Client: The target is a Legionella regulatory protein (GGDEF domain).
Target sequence: MHLKQLIYTSKALPQVKTQDIEDIWEQSTVNNKKHGVTGVLLFNKFKFVQILEGDCAAISSLYHLITQDKRHHDVLLIGCQDIVERDFPFWSMGYIAEIMVNKSIILRYSSDEEFQPEQMKYESLRRMLIQLSASKLNMT
Starting binder: MLTVEEAKELVRENVKELKLNREQLRVEIKGVEIAMYANSKNEEDKKEYREMIKIAKEVLEEM

The predicted pose of the binder on its target:
């Protein structure tokens, strides 16, 4: 199996609701499990960033479905590349909640104060998502 | 490691920086609930998420 990794960004509709976020995540999880795909979904400043990992045919099929989803717009393919191993092997679709995010991690990979993932390099987004996925709030 | 008060201040800073209204903060709280379900392997993993959800709801009540 030739593993592929794909990152895209998109913009949520201004009227996004809790049900929309839940539905998007559930649909992604079901579709990912069905196709042996893993990944992470970030929602930040009304923008989505998603990383997907799996077989080329599966990734292509899922990306087509994603571009047809009416709950977001301005879908931009940042890139797709061959990988040796998955970065997110344990998650059908992990989720990164914005209000838990330590801002310093985003600023490490962003060249400005505004979050503009559509203007970031593929490798910067990949590393950012890996670090955000690994970060936890340790509360005493 | 964040104390409860440090975590609460982080949430307040994010709300201010993102200019979230009440409904938008509710969307973010739903996001933390989703993260808890999606990312957790066991009940121990969920403890930090549950505390964050509690804290974020307290911030919502301040608005």
């Amino acid at each position: 199996m030739h593993l592929k990794q794909l990152i895209y960004t998109s913009k949520a509709l201004p009227q996004v609701k809790t049900q929309d976020i839940e539905d998007i995540w559930e649909q992604s999880t079901v579709n990912n499990k069905k196709h042996g795909v893993t990944g992470v979904l970030l929602f930040n400043k009304f923008k989505f960033v998603q990383i997907l990992e799996g077989d080329c045919a599966a990734i292509s099929s899922l990306y087509h479905l994603i571009t047809q989803d009416k709950r977001h717009h301005d879908v931009l393919l940042i890139g797709c590349q061959d990988i040796v191993e998955r970065d997110f092997p344990f998650w059908s679709m992990g989720y990164i909640a914005e209000i838990m995010v330590n801002k310093s991690i985003i600023l490490r990979y962003s060249s400005d104060e505004e979050f503009q993932p559509e203007q970031m390099k593929y490798e910067s987004l990949r590393r950012m998502l890996i670090q955000l996925s690994a970060s936890k709030l340790n509360m005493t | 490691m964040l104390t409860v008060e440090e975590a609460k201040e982080l949430v307040r800073e994010n709300v201010k920086e993102l200019k979230l209204n009440r409904e938008q903060l509710r969307v973010e709280i739903k996001g933390v609930e989703i993260a808890m379900y999606a990312n957790s392997k066991n009940e121990e993993d969920k403890k930090e998420y549950r505390e964050m959800i509690k804290i974020a709801k307290e911030v919502l009540e301040e608005m």

Consultant: All structures and effects on binding here come from computation, not experiment.

Client: What does I34M do to the binder?

Consultant: It is predicted to improve binding, so this candidate becomes the reference. In helix 2, Ile34 touches the target's Ile21, Glu22, Trp25 and Tyr95; Met34 keeps only Glu22 and Trp25. The gain may arise elsewhere, as binder Glu17 adds a salt bridge to target Lys45.

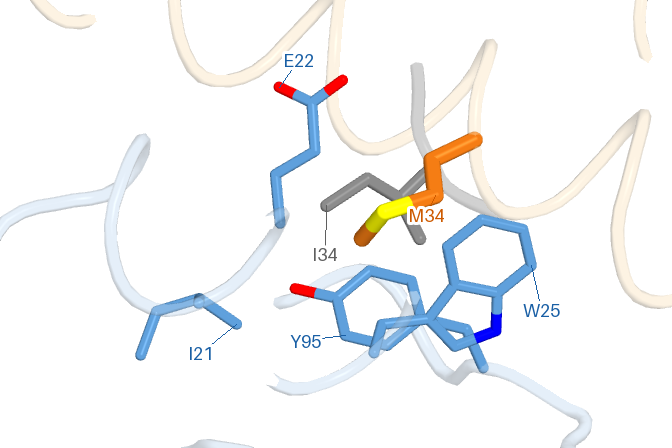
I34M near target Ile21, Glu22, Trp25 and Tyr95, with the old side chain gray, the new one orange and target residues blue. Only one of the repeated predictions is pictured each time, with dashes for its possible hydrogen bonds; some don't hold up in repeat predictions, and the text doesn't count them.

Client: And L10W, in helix 1?

Consultant: That is predicted to impair binding severely. Leu10 rests against the target's Met100 and Asn102, whereas with tryptophan the binder cannot be placed reliably. The ring may be too bulky.

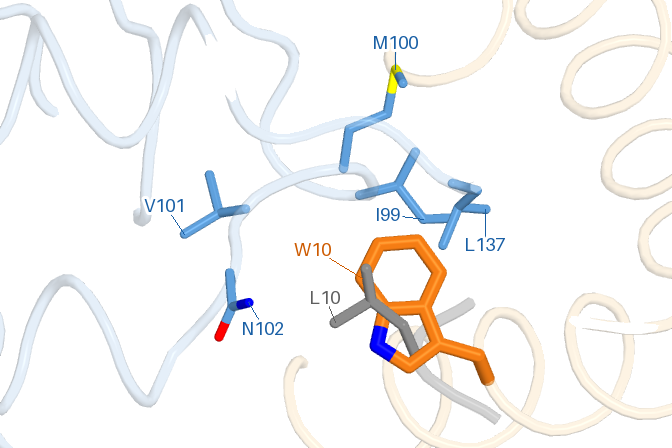
L10W beside target Met100 and Asn102.

Client: How about L2Y with N14S?

Consultant: The pair is predicted to impair binding greatly. In the N-terminal loop, Leu2 lies against target Met139, but Tyr2 only grazes Asn138. In helix 1, the shorter Ser14 loses Asn14's hydrogen bonds to the backbone of target Ile99 and Val101. The binder also moves, and either change could be responsible.

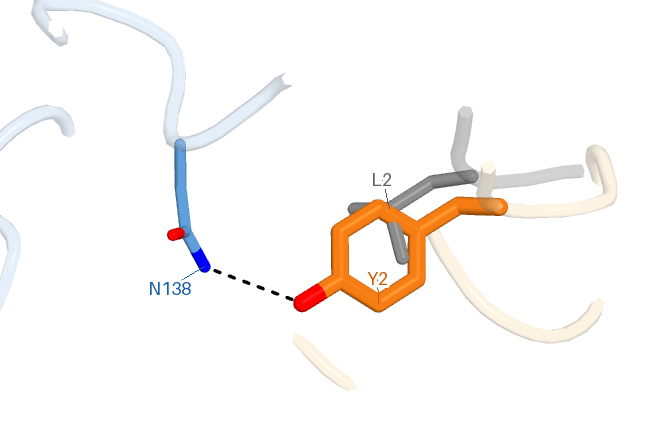
L2Y near target Asn138, with the old binder overlaid on the new pose.

Client: L10Y together with E48D?

Consultant: Binding is predicted to be strongly impaired. Tyr10 hydrogen-bonds to the target backbone from Met100 to Asn102, and Asp48 in helix 3 meets target Met139, where Glu48 skimmed Leu137 and Asn138. Binder Asn14, however, loses its bond to Val101. New hydrogen bonds need not mean a better design.

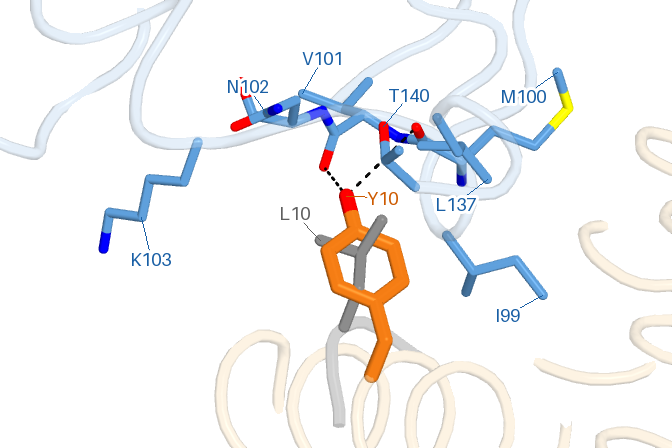
L10Y beside target Met100, Val101 and Asn102.

Client: What about N14A alone?

Consultant: It is predicted to impair binding sharply, leaving no dependable model of the complex. Alanine cannot supply Asn14's side-chain hydrogen bonds to the backbone of target Ile99 and Val101, suggesting that the amide helps position helix 1.

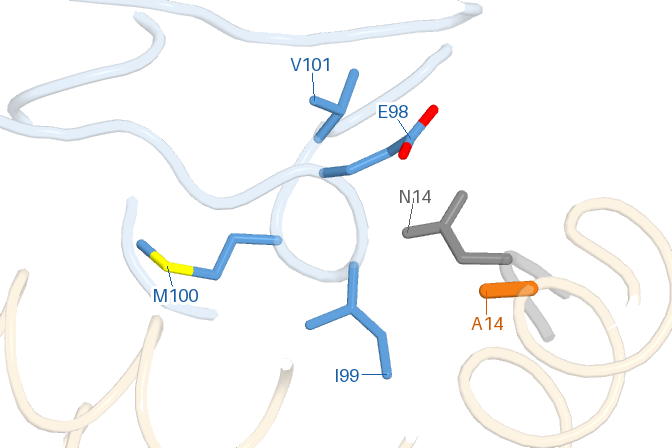
N14A beside target Ile99 and Val101.

Client: Suppose we combine E17Q and V32I.

Consultant: Together they are predicted to impair binding. In helix 1, neutral Gln17 gives up Glu17's salt bridges to target Lys45 and Lys103. In helix 2, Ile32 touches target Ile99 and Met100 just as Val32 does. The lost charge is the likelier cause, though neither change is isolated.

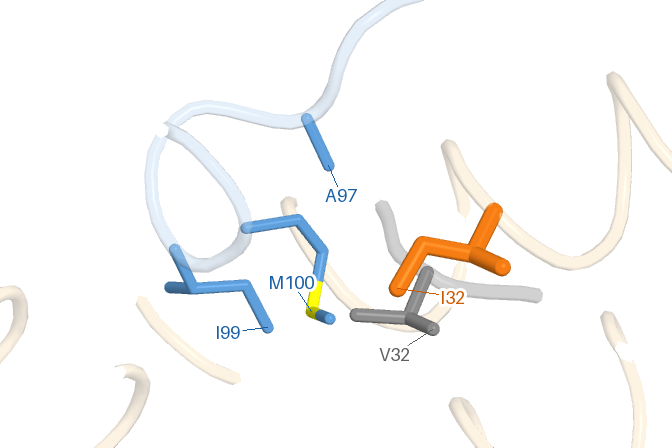
V32I beside target Ala97, Ile99 and Met100.

Client: How does N39D fare?

Consultant: This change is predicted to impair binding heavily, and the binder's placement becomes uncertain. Asn39 in helix 2 sits against target Trp91 and hydrogen-bonds to the Tyr95 backbone. Aspartate is similar in size, so the problem is probably a negative charge in these aromatic surroundings.

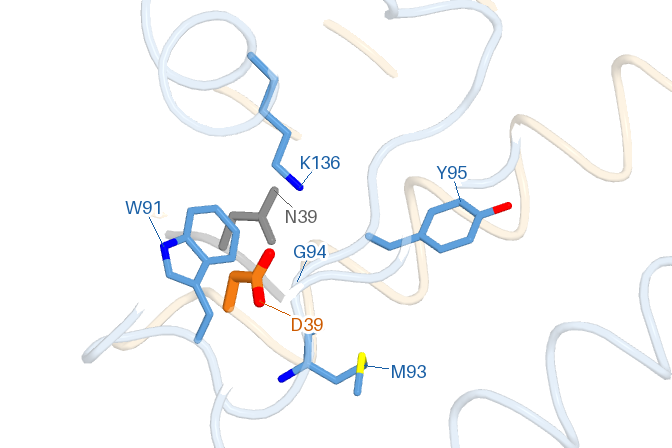
N39D near target Trp91, Gly94 and Tyr95.

Client: And G31W with N39Y?

Consultant: The candidate is predicted to impair binding substantially. In helix 2, Gly31 scarcely reaches target Tyr95 and Ala97, while Trp31 extends to Ile21, Leu41, Phe43 and Phe48 as well. Tyr39 touches Tyr95 but loses Asn39's hydrogen bonds and Trp91 contact. Either ring may disturb how the helix sits, since binder Val27 and Glu28 both lose target Thr18.

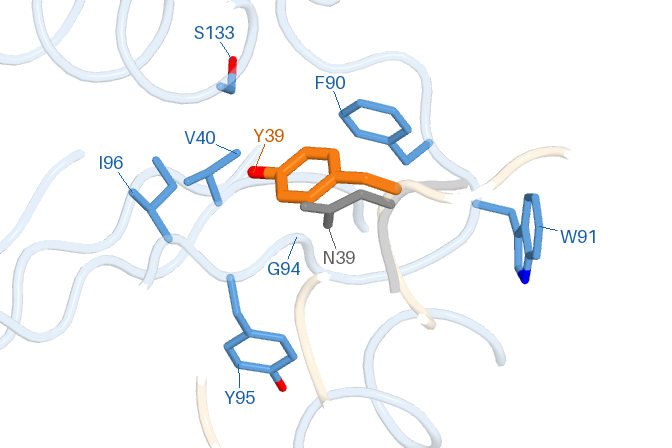
N39Y near target Trp91, Gly94 and Tyr95.

Client: What happens with N14M and M52Y?

Consultant: They are predicted to impair binding. Met14 still touches target Ile99 but lacks Asn14's hydrogen bonds. In helix 3, Tyr52 trades Met52's contact with target Met100 for Ile99, Leu137 and Met139. The binder repositions and its Glu17 loses the salt bridge to Lys45, so the cause is hard to assign.

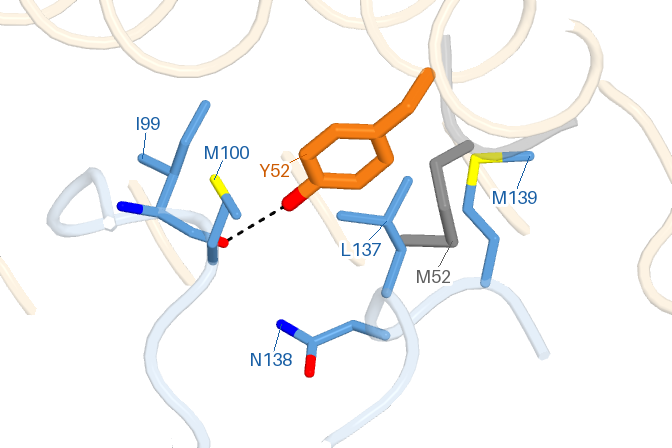
M52Y near target Ile99, Met100, Leu137 and Met139.

Client: L10E plus Y49V?

Consultant: Here binding is predicted to be badly impaired, with no trustworthy arrangement of the complex. Glu10 puts a charge where leucine met target Met100 and Asn102, which may be costly. Tyr49 in helix 3 has no consistent target contact in the reference, though valine could weaken the helix itself.

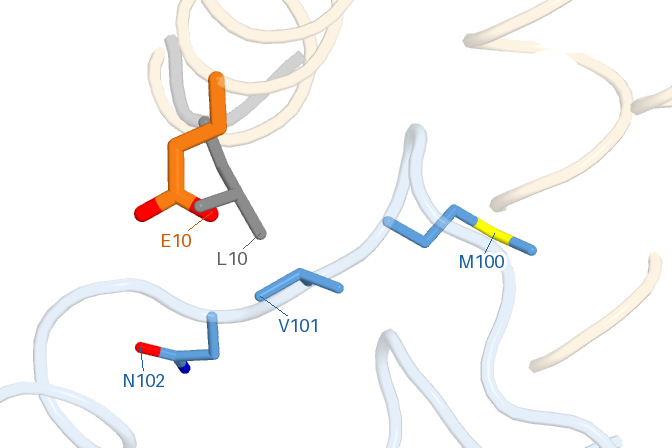
L10E beside target Met100, Val101 and Asn102.

Client: What about L2I with M34I?

Consultant: This is predicted to improve binding and becomes the reference. Ile2 keeps Leu2's contact with target Met139, adds Leu137, and makes backbone hydrogen bonds with Leu137 and Thr140. Restored Ile34 regains target Ile21 and Tyr95, though binder Asn14 loses its bonds to Ile99 and Val101. Only Ile2 now differs from the start, so it appears beneficial, perhaps because its branched side chain favors an extended backbone.

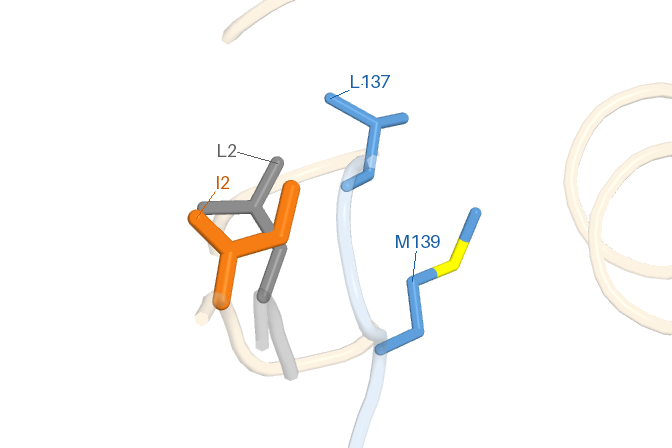
L2I beside target Leu137 and Met139, with the old binder overlaid on the new pose.

Client: And K30E with Y49L?

Consultant: They are predicted to impair binding drastically, and no convincing complex emerges. Lys30 in helix 2 touches target Thr18 and forms a salt bridge with Glu22, which glutamate would likely repel. Tyr49 contacts target Met100 in this reference, so replacing it may also matter.

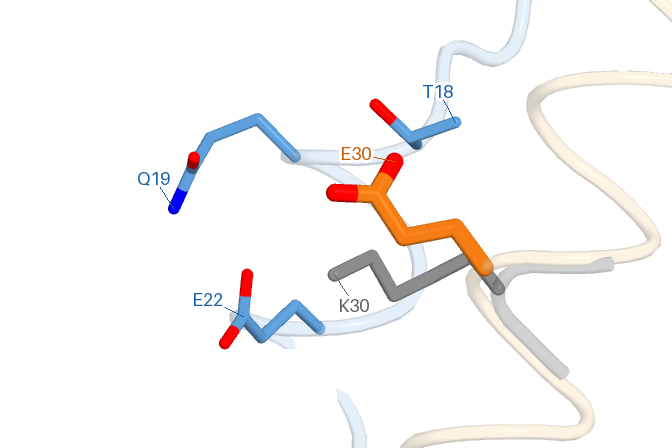
K30E near target Thr18, Gln19 and Glu22, with the candidate overlaid on the earlier design's pose.

Client: What does A35S do?

Consultant: It is predicted to impair binding markedly. Ala35 in helix 2 nestles against target Tyr95, whereas Ser35 hydrogen-bonds to that residue's backbone. Binder Val27 and Tyr37 lose target Ile21 and Trp25, respectively. The bond may not repay the cost of taking a hydroxyl out of water.

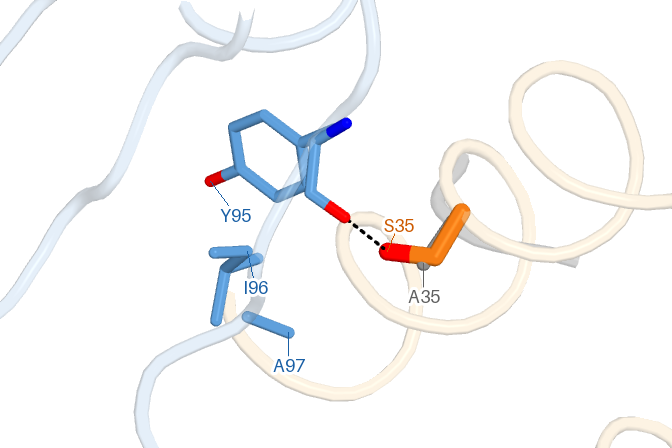
A35S beside target Tyr95, Ile96 and Ala97.

Client: How about M52E?

Consultant: Binding is predicted to be greatly impaired. Met52 lies among target Ile99, Met100 and Met139. Glu52 instead hydrogen-bonds to the backbone of Ile99 and Met100, the binder shifts, and its Ile2 loses Leu137 and Met139. A charge seems ill suited to this hydrophobic cluster.

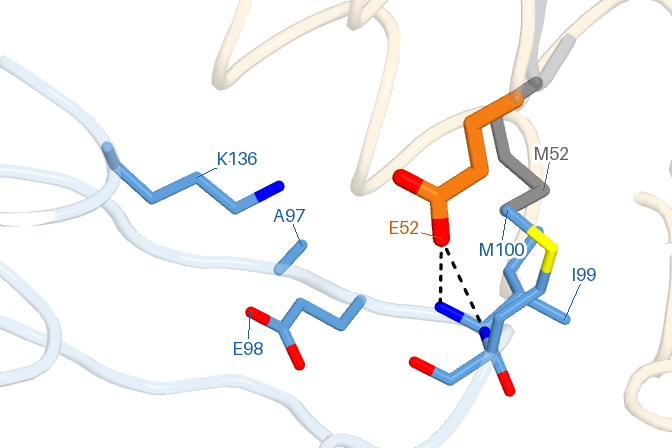
M52E near target Glu98, Ile99 and Met100, with the old binder overlaid on the new pose.

Client: And V32F?

Consultant: That is predicted to impair binding severely. Phe32 touches the same target residues as Val32, namely Ala97, Ile99 and Met100, so its contacts explain little. The ring may crowd its neighbors: binder Tyr49 loses Met100, and Glu48 loses a hydrogen bond to the Met139 backbone.

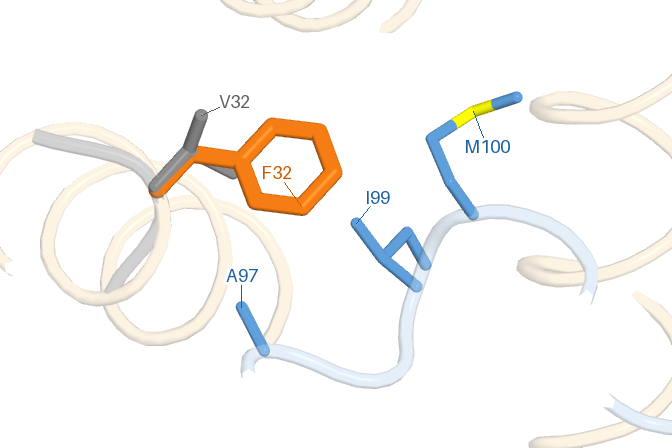
V32F beside target Ala97, Ile99 and Met100.

Client: What about E28Q with N39M?

Consultant: The pair is predicted to improve binding, and both changes are kept. In helix 2, Glu28 sits near the like charge of target Glu98, while Gln28 hydrogen-bonds to it. Met39 gives up Asn39's bond to the Tyr95 backbone but lies across target Trp91, Gly94, Tyr95 and Ser133. Relieved repulsion and broader packing are both plausible, and their shares cannot be separated.

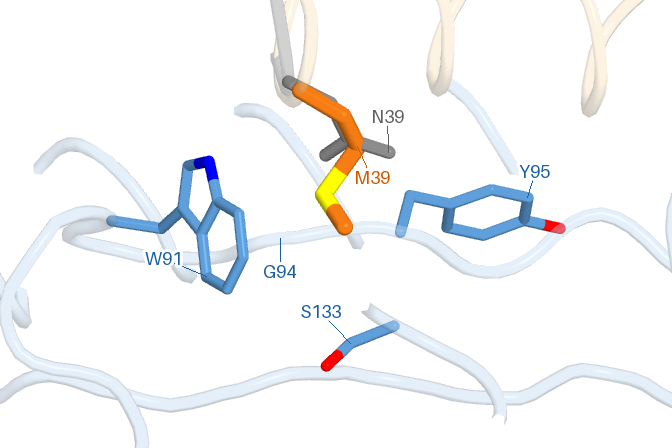
N39M beside target Trp91, Gly94, Tyr95 and Ser133.

Client: Which design is best overall?

Consultant: That last candidate, carrying L2I, E28Q and N39M, is predicted to improve binding greatly over the start.
Final binder: MITVEEAKELVRENVKELKLNREQLRVQIKGVEIAMYAMSKNEEDKKEYREMIKIAKEVLEEM

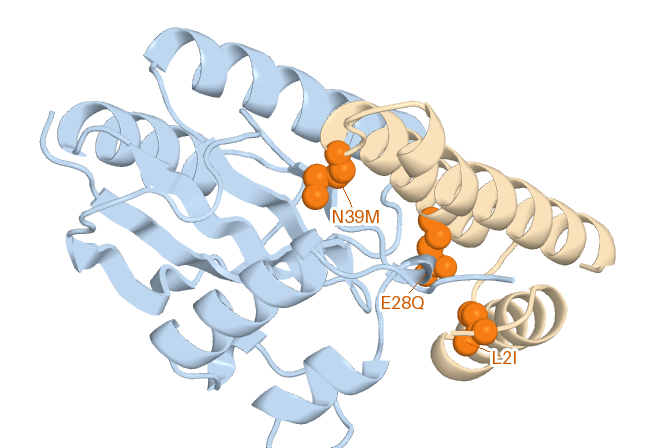
The final complex, with the target pale blue, the binder pale orange and side chains differing from the start as orange spheres.

Client: So what does this target want from a binder?

Consultant: The predictions favor a mostly nonpolar helix 2 face. Binder Val32 meets target Ala97, Ile99 and Met100; Ile34 meets Ile21, Trp25 and Tyr95, though methionine also serves; and small Ala35 and flexible Met39 lie against Tyr95. Hydrophobic Ile2 and Met52 cover target Met139.

Around these, they favor complementary polar groups: binder Glu17 facing target Lys45 and Lys103, Lys30 facing Glu22, and the neutral amides Asn14 and Gln28 bonding to Glu98. Support for positions 17, 28 and 30, and for Met39, comes from paired changes, so it is less certain.

They disfavor tryptophan at binder position 10, alanine at 14, phenylalanine at 32, serine at 35, and negative charge at 39 or 52. Extra bulk or a new hydrogen bond seems worth little if it disturbs the surrounding fit.